The target, a cytosolic protein from Borreliaceae or possibly one domain of it, had this sequence: MEDLSFKKVADVLKEYLDSDICVDNKLNASFILSKNWQIIFKDLSDKVRLLNLKDNKILFVAVKNSSVLYNISLNKSKIIKLIKEFTGLEILDIKVLIR

The starting binder was a nanobody (VHH): QVQLVESGGGPVEAGGSLRLSCAASGRIDDSYALAWFRQAPGKEREFLSVLDLFLDRISIADSVKGRFTMSRDPAKITVYLQMNGLKPEDTAVYYCAALRPSGSFREYTESDVDDWGQGTQVTVSS

Predicted complex (target, then binder):
Amino acid sequence: MEDLSFKKVADVLKEYLDSDICVDNKLNASFILSKNWQIIFKDLSDKVRLLNLKDNKILFVAVKNSSVLYNISLNKSKIIKLIKEFTGLEILDIKVLIR
Amino acid sequence: QVQLVESGGGPVEAGGSLRLSCAASGRIDDSYALAWFRQAPGKEREFLSVLDLFLDRISIADSVKGRFTMSRDPAKITVYLQMNGLKPEDTAVYYCAALRPSGSFREYTESDVDDWGQGTQVTVSS
Repeated sequence: MEDLSFKKVADVLKEYLDSDICVDNKLNASFILSKNWQIIFKDLSDKVRLLNLKDNKILFVAVKNSSVLYNISLNKSKIIKLIKEFTGLEILDIKVLIR
Repeated sequence: QVQLVESGGGPVEAGGSLRLSCAASGRIDDSYALAWFRQAPGKEREFLSVLDLFLDRISIADSVKGRFTMSRDPAKITVYLQMNGLKPEDTAVYYCAALRPSGSFREYTESDVDDWGQGTQVTVSS
């Protein structure tokens, strides 16, 4: 049997990546995060992609390699603080997936 | 910098099809995205489609969804724009563009672009 937890997470990420959900929502949380992406992630901004923002609290991002993953993991609390400062979003955690 | 060379433009009758190509070279890696824009006479450059090289994700503007599709050559950094059901209002110079995506944007403006190709003319006769 497939792992229902894994299938559910994978389905949400695929749906978000392939969806036009944000076509007309210029003020949604994903749009606001994207407008501030470089301020938040600085020199990593072009190596990190937004995958999903679950319940406006858990930020899922994709990275290419463990070097970027490690950098984000070391700086999670600083990144969360910058997100709140520039977007007002109160992120509880950042989940980093290697693509 | 990234060098971009478009080809495949030309005259075509309404209802016809064209396939544009863009070969990318230079300092390009998978932190980039390759995009198609067009500029009709007297108008601003309009975003059409983008391929995120990192996510291998294609996004197409609603205005041309269903008629235009984007693809890539897996053997080289070349992207294509297949244009079907062409209309006179599709007459424009079509540009290939290179940019570095930020966040989750699936559409871009000309101010987001790092490098432009020279453009290829598409002329659709009625």

The site took in the target's helical residues F31, S34, K35 and D46, strand residues R49, L50, A62 and V63, and loop residues K64 and R99. From the binder's CDR1, D30 paired with target K64. CDR2 gathered around target R49, and CDR3 reached from there to the helical residues. Numbering runs sequentially along each chain and follows no antibody scheme.

All structures and binding effects here came from computation rather than measurement. Each variant was made from the best design so far, the incumbent, and compared with it.

The first change was L55→Q in CDR2, where the leucine lay against target R49 and made a backbone hydrogen bond to target R99. The predicted outcome was a large loss of affinity. The variant could not be placed reliably on the target. Glutamine's polar amide may have been a poor substitute for a hydrocarbon surface beside the arginine's long side chain.

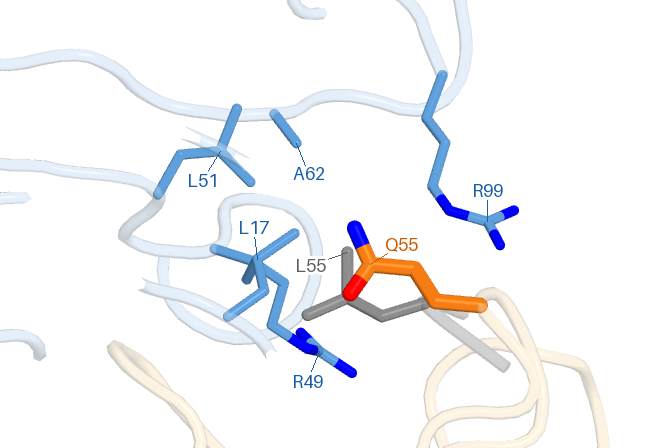
L55→Q laid onto the earlier pose near target R49, L51 and R99, with the old side chain gray, the new one orange and target residues blue. The close-ups each come from a single predicted structure, whose polar contacts are dashed; the text goes by what most predictions agree on, which may be fewer bonds.

P101→S replaced a CDR3 proline that also rested on target R49. The binder was now expected to bind far less readily, and no dependable pose emerged. Proline both offers a nonpolar ring and restricts the backbone, so serine probably cost some packing and some loop rigidity.

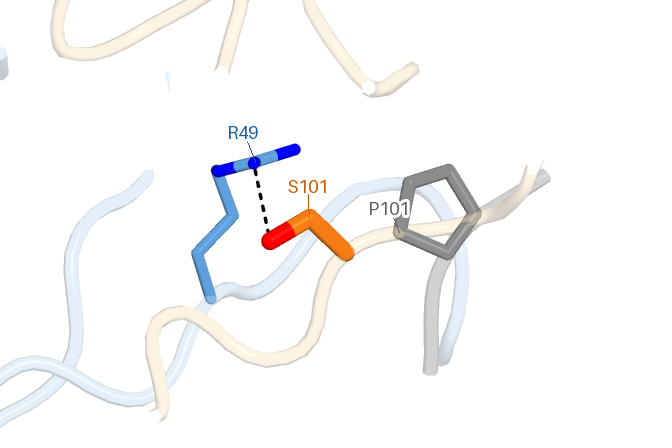
P101→S beside target R49.

R106→L changed a CDR3 arginine that only grazed target L17 and D18. The computed outcome for engagement of the target was essentially no change, and the starting design remained the incumbent. The pose shifted and the leucine found no lasting partner, suggesting that the arginine's glancing contacts had been worth little.

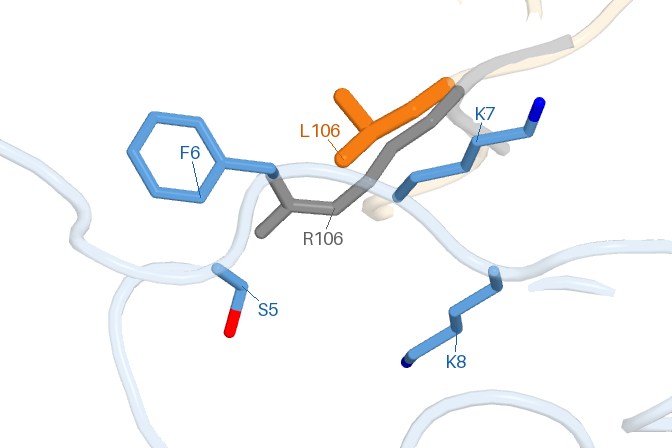
R106→L near target S5, F6, K7 and K8, with the old binder laid onto the new pose.

F54→Y added a hydroxyl to a CDR2 ring nestled among target R49, A62, V63, K64 and R99. The prediction was a large loss of affinity, with no trustworthy pose. The extra oxygen may have lacked room in this niche, or been shielded from water without gaining a hydrogen bond.

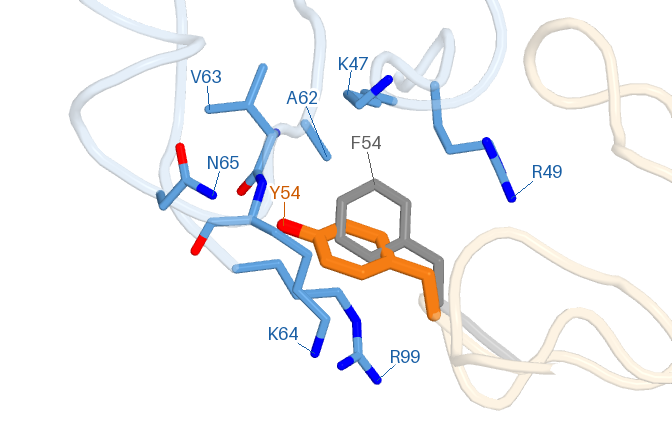
F54→Y laid onto the earlier pose among target R49, A62, V63, K64 and R99.

R106→M returned to the arginine that brushed target L17 and D18. This binder was predicted to bind more readily and became the incumbent. Methionine made no persistent contact itself, but binder G103 gained a backbone-to-backbone hydrogen bond with target L50. The benefit may have come indirectly, through the shape of CDR3, although the contacts did not explain why methionine helped where leucine had not.

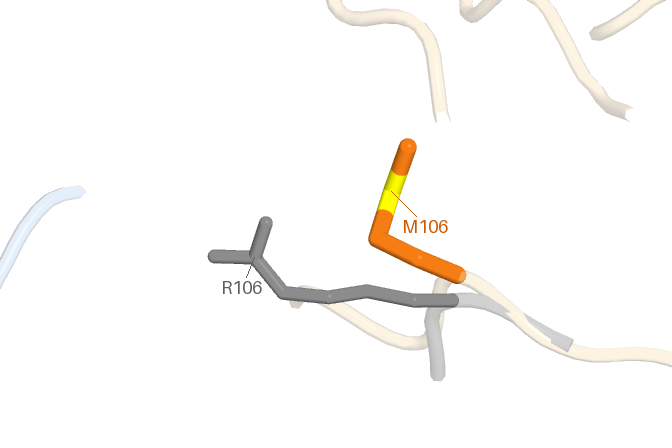
R106→M, with the old binder laid onto the new pose and no target residue close enough to draw.

G103→F put a large ring on the glycine whose backbone now bonded to target L50. The modelled effect on engagement was a severe loss, and the variant had no convincing placement. Glycine lets two backbones approach closely and adopts angles that other residues resist; a side chain could have interfered with either property.

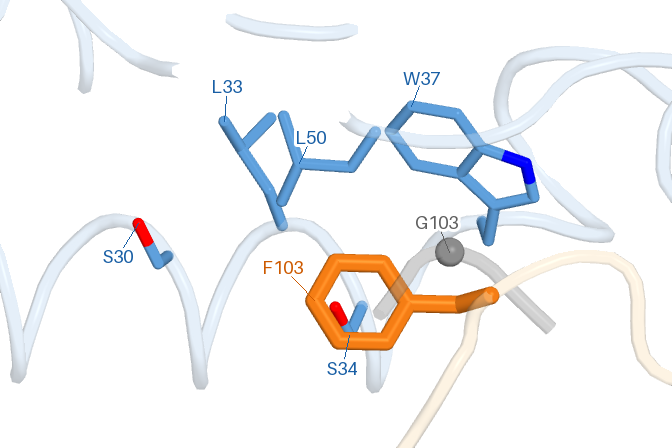
G103→F laid onto the earlier pose near target L33, S34, W37 and L50.

D52→S altered the CDR2 aspartate that formed a salt bridge with target R49. Predicted affinity fell steeply, and the binding pose became uncertain. Serine can form hydrogen bonds, but it is shorter and uncharged, so the likely cost was the negative partner for an arginine closely surrounded by the binder.

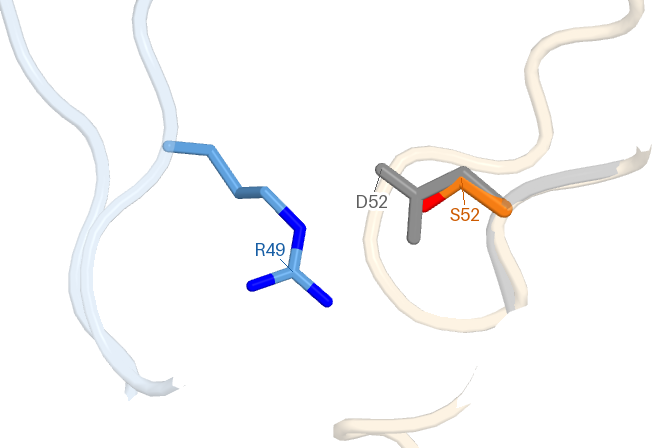
D52→S laid onto the earlier pose beside target R49.

S31→E changed a CDR1 serine that made a backbone hydrogen bond to target R49. The binder was now expected to bind less readily. Glutamate kept that bond and lay against target K47, but it also brought its negative charge close to target D46. Repulsion between the two acids plausibly outweighed the added packing.

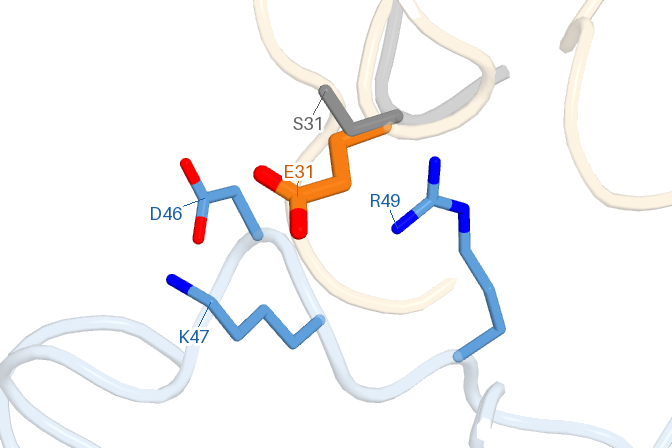
S31→E with target D46, K47 and R49.

S102→E replaced a CDR3 serine that hydrogen-bonded to the backbone of target S34. The computed outcome for engagement was a loss. Glutamate leaned on target W37 instead of making that bond. A carboxylate has a longer reach than serine's hydroxyl and cannot donate a hydrogen bond, and the new contact apparently did not compensate.

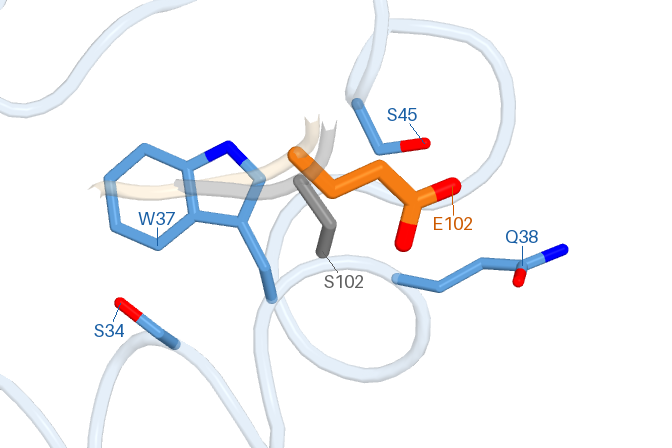
S102→E with target S34, W37, Q38 and S45.

G103→S gave a small polar side chain to the glycine paired with the backbone of target L50. The predicted result was a loss of affinity, milder than with phenylalanine, though again without a reliable pose. That both small and large replacements hurt suggested a need for glycine's compactness or backbone freedom.

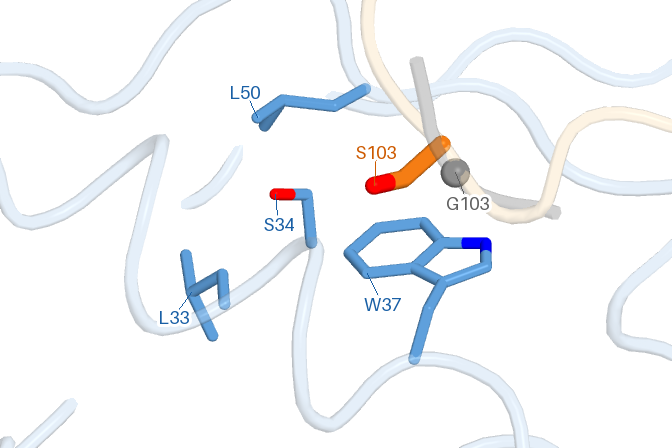
G103→S with target L33, S34, W37 and L50.

R57→W changed a CDR2 arginine that made only faint contact with target R49 and L50. The binder was predicted to bind far less readily, and its position on the target was unresolved. Such light contacts did not account for so large an effect, though the lost charge or the rigid bulk of tryptophan may have contributed.

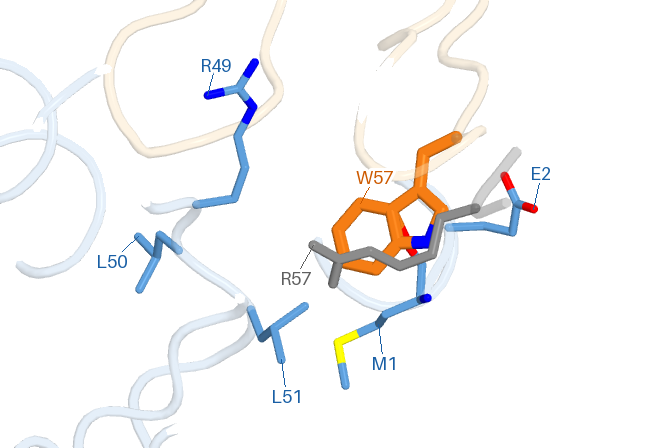
R57→W with target M1, E2, R49, L50 and L51.

R57→V put a short, branched side chain at the same spot on the fringe of target R49 and L50. The modelled outcome for engagement was a loss. The binder shifted, bringing valine against target A10 and binder M106 against target F31, while binder F105 lost its packing on target F31, S34 and K35. The new contacts seemed a poor trade for the ones CDR3 gave up.

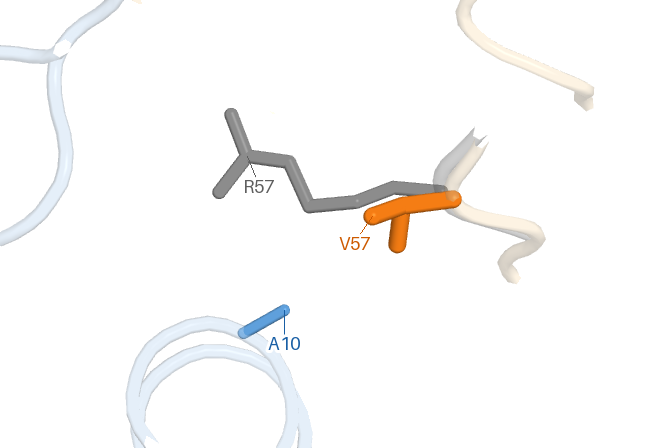
R57→V beside target A10, with the old binder laid onto the new pose.

S104→G removed the side chain of a CDR3 serine that touched target L50 and made two hydrogen bonds to target S34, one through the backbone. The predicted outcome was a gain of affinity, and the change joined R106→M in the incumbent. Glycine kept only the backbone bond, so its own contacts did not explain the gain. A second glycine next to binder G103 may have let the loop settle with less strain.

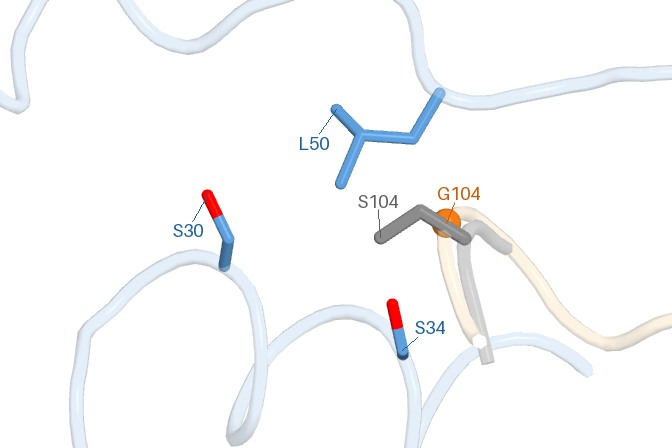
S104→G with target S30, S34 and L50.

F54→L trimmed the CDR2 ring, which in this incumbent sat against target R49, A62, V63 and K64. The binder was expected to bind about as before, and phenylalanine was retained. Leucine reached only target R49 and K64, and a hydrogen bond that binder R57 had by now formed with the backbone of target L50 disappeared. Taken with the tyrosine variant, this suggested that the niche tolerated a smaller nonpolar group better than a longer, polar-tipped one.

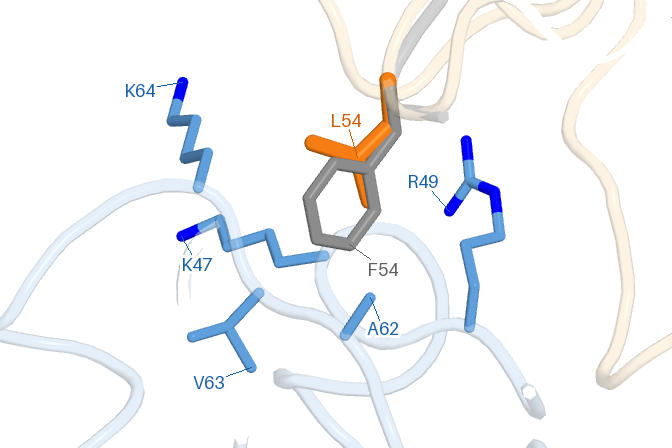
F54→L among target R49, A62, V63 and K64, with the old binder laid onto the new pose.

F105→Y added a hydroxyl to the CDR3 ring lying on target F31, S34 and K35. Computed engagement was about the same, so the incumbent stood. Tyrosine kept only the contact with target F31. This helical surface was perhaps open enough to leave a hydroxyl in water, unlike the surroundings of binder F54.

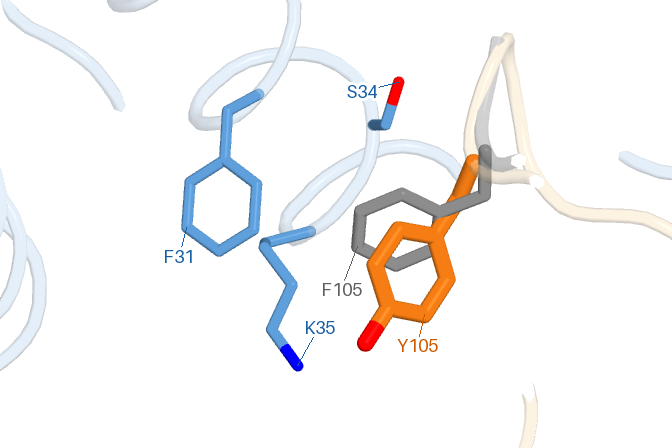
F105→Y with target F31, S34 and K35.

L55→N exchanged the CDR2 leucine resting on target R49 and R99 for an amide of similar size. The prediction was a large loss of affinity, and no credible pose was found. Asparagine and glutamine fared alike despite their different lengths, which pointed to polarity as the problem.

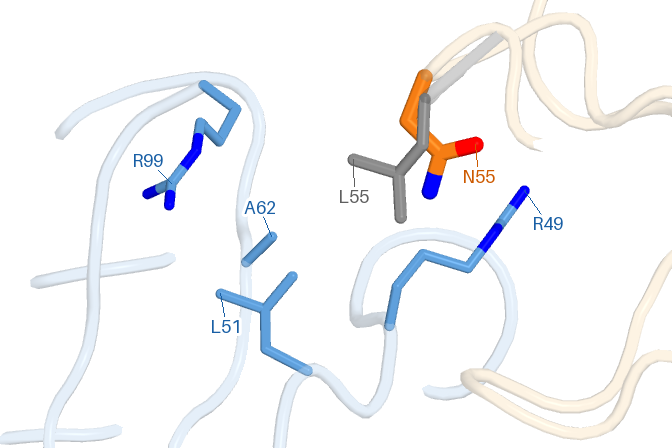
L55→N laid onto the earlier pose near target R49, L51, A62 and R99.

F105→L placed a branched aliphatic side chain where the ring met target F31, S34 and K35. The binder was now predicted to bind far more readily, and this change was carried forward with R106→M and S104→G. Leucine touched the same residues, while the backbone hydrogen bond to target R49 passed from binder S31 to binder D30. The smaller side chain may have fitted the helix more closely and let CDR1 adjust, though the contacts alone did not explain the size of the gain.

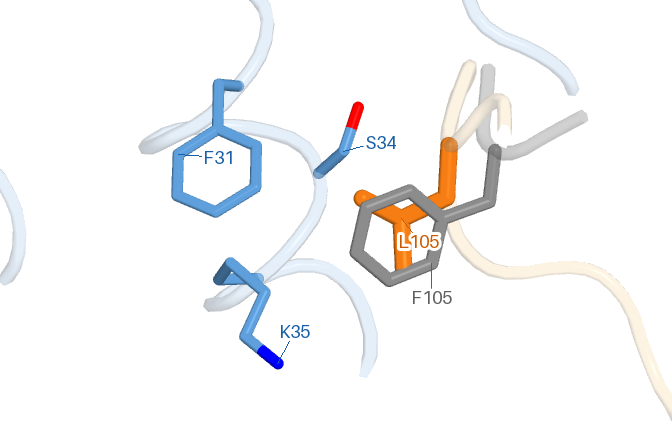
F105→L with target F31, S34 and K35.

R57→Y replaced the CDR2 arginine, which in the new incumbent hydrogen-bonded to the backbone of target L50. The modelled outcome for engagement was a large loss. Tyrosine held no stable contact, although binder S31 regained its backbone bond to target R49. A stiff ring probably could not present a hydrogen-bond donor where the flexible arginine had.

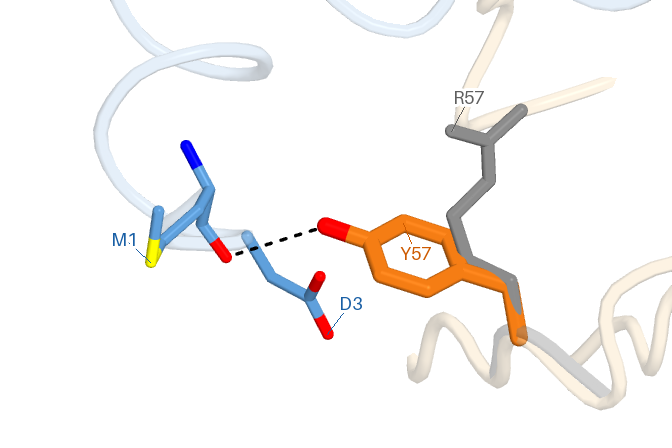
R57→Y near target M1 and D3, with the old binder laid onto the new pose.

R57→M substituted a flexible, uncharged chain for that same arginine at the backbone of target L50. Predicted affinity dropped sharply. Methionine merely skimmed target L51. The backbone bond to target R49 reverted from binder D30 to S31, and target D46 lost both its packing with binder S31 and its salt bridge with binder R100. Since aromatic, short and flexible replacements had all done worse, arginine's charged, hydrogen-bonding tip was probably what mattered.

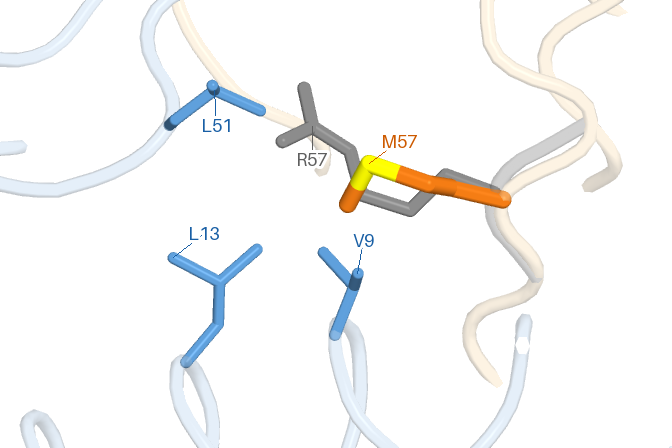
R57→M near target V9, L13 and L51, with the old binder laid onto the new pose.

The best design overall was S104→G + F105→L + R106→M, three neighbouring changes in CDR3. It was predicted to bind far better than the starting nanobody, and its interface was modelled with confidence. Its sequence was: QVQLVESGGGPVEAGGSLRLSCAASGRIDDSYALAWFRQAPGKEREFLSVLDLFLDRISIADSVKGRFTMSRDPAKITVYLQMNGLKPEDTAVYYCAALRPSGGLMEYTESDVDDWGQGTQVTVSS

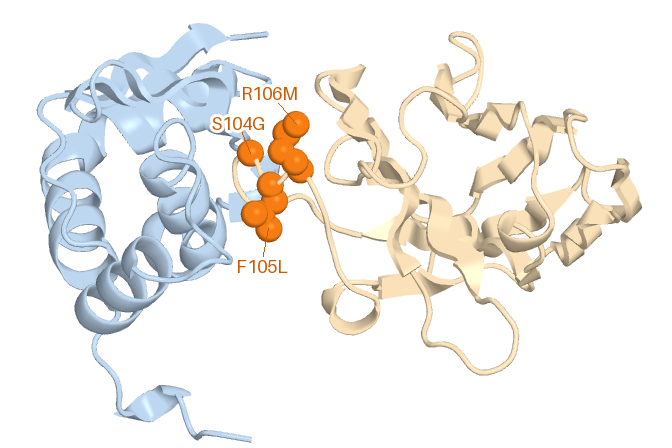
The whole final complex, with the target pale blue, the binder pale orange and the side chains that differ from the start as orange spheres.

The predictions favored a binder that surrounded target R49 with both charge and nonpolar surface: an aspartate at binder position 52, leucine at 55, proline at 101, and phenylalanine or leucine at 54. They also favored arginine at 57, reaching to the backbone of target L50. Salt bridges from binder D30 to target K64 and from binder R100 to target D46 flanked this core, although neither binder position was varied.

In CDR3, the predictions favored small residues bonding through or to the backbone: serine at 102 and glycine at 104 for target S34, and glycine at 103 for target L50. Leucine at 105 suited the helical patch of target F31, S34 and K35 better than either aromatic residue, and methionine was preferred at 106 despite having no regular partner. The changes they argued against were polar amides at 55, tyrosine at 54, serine at 52 or 101, glutamate at 31 or 102, a side chain at 103, and every replacement tried for the arginine at 57.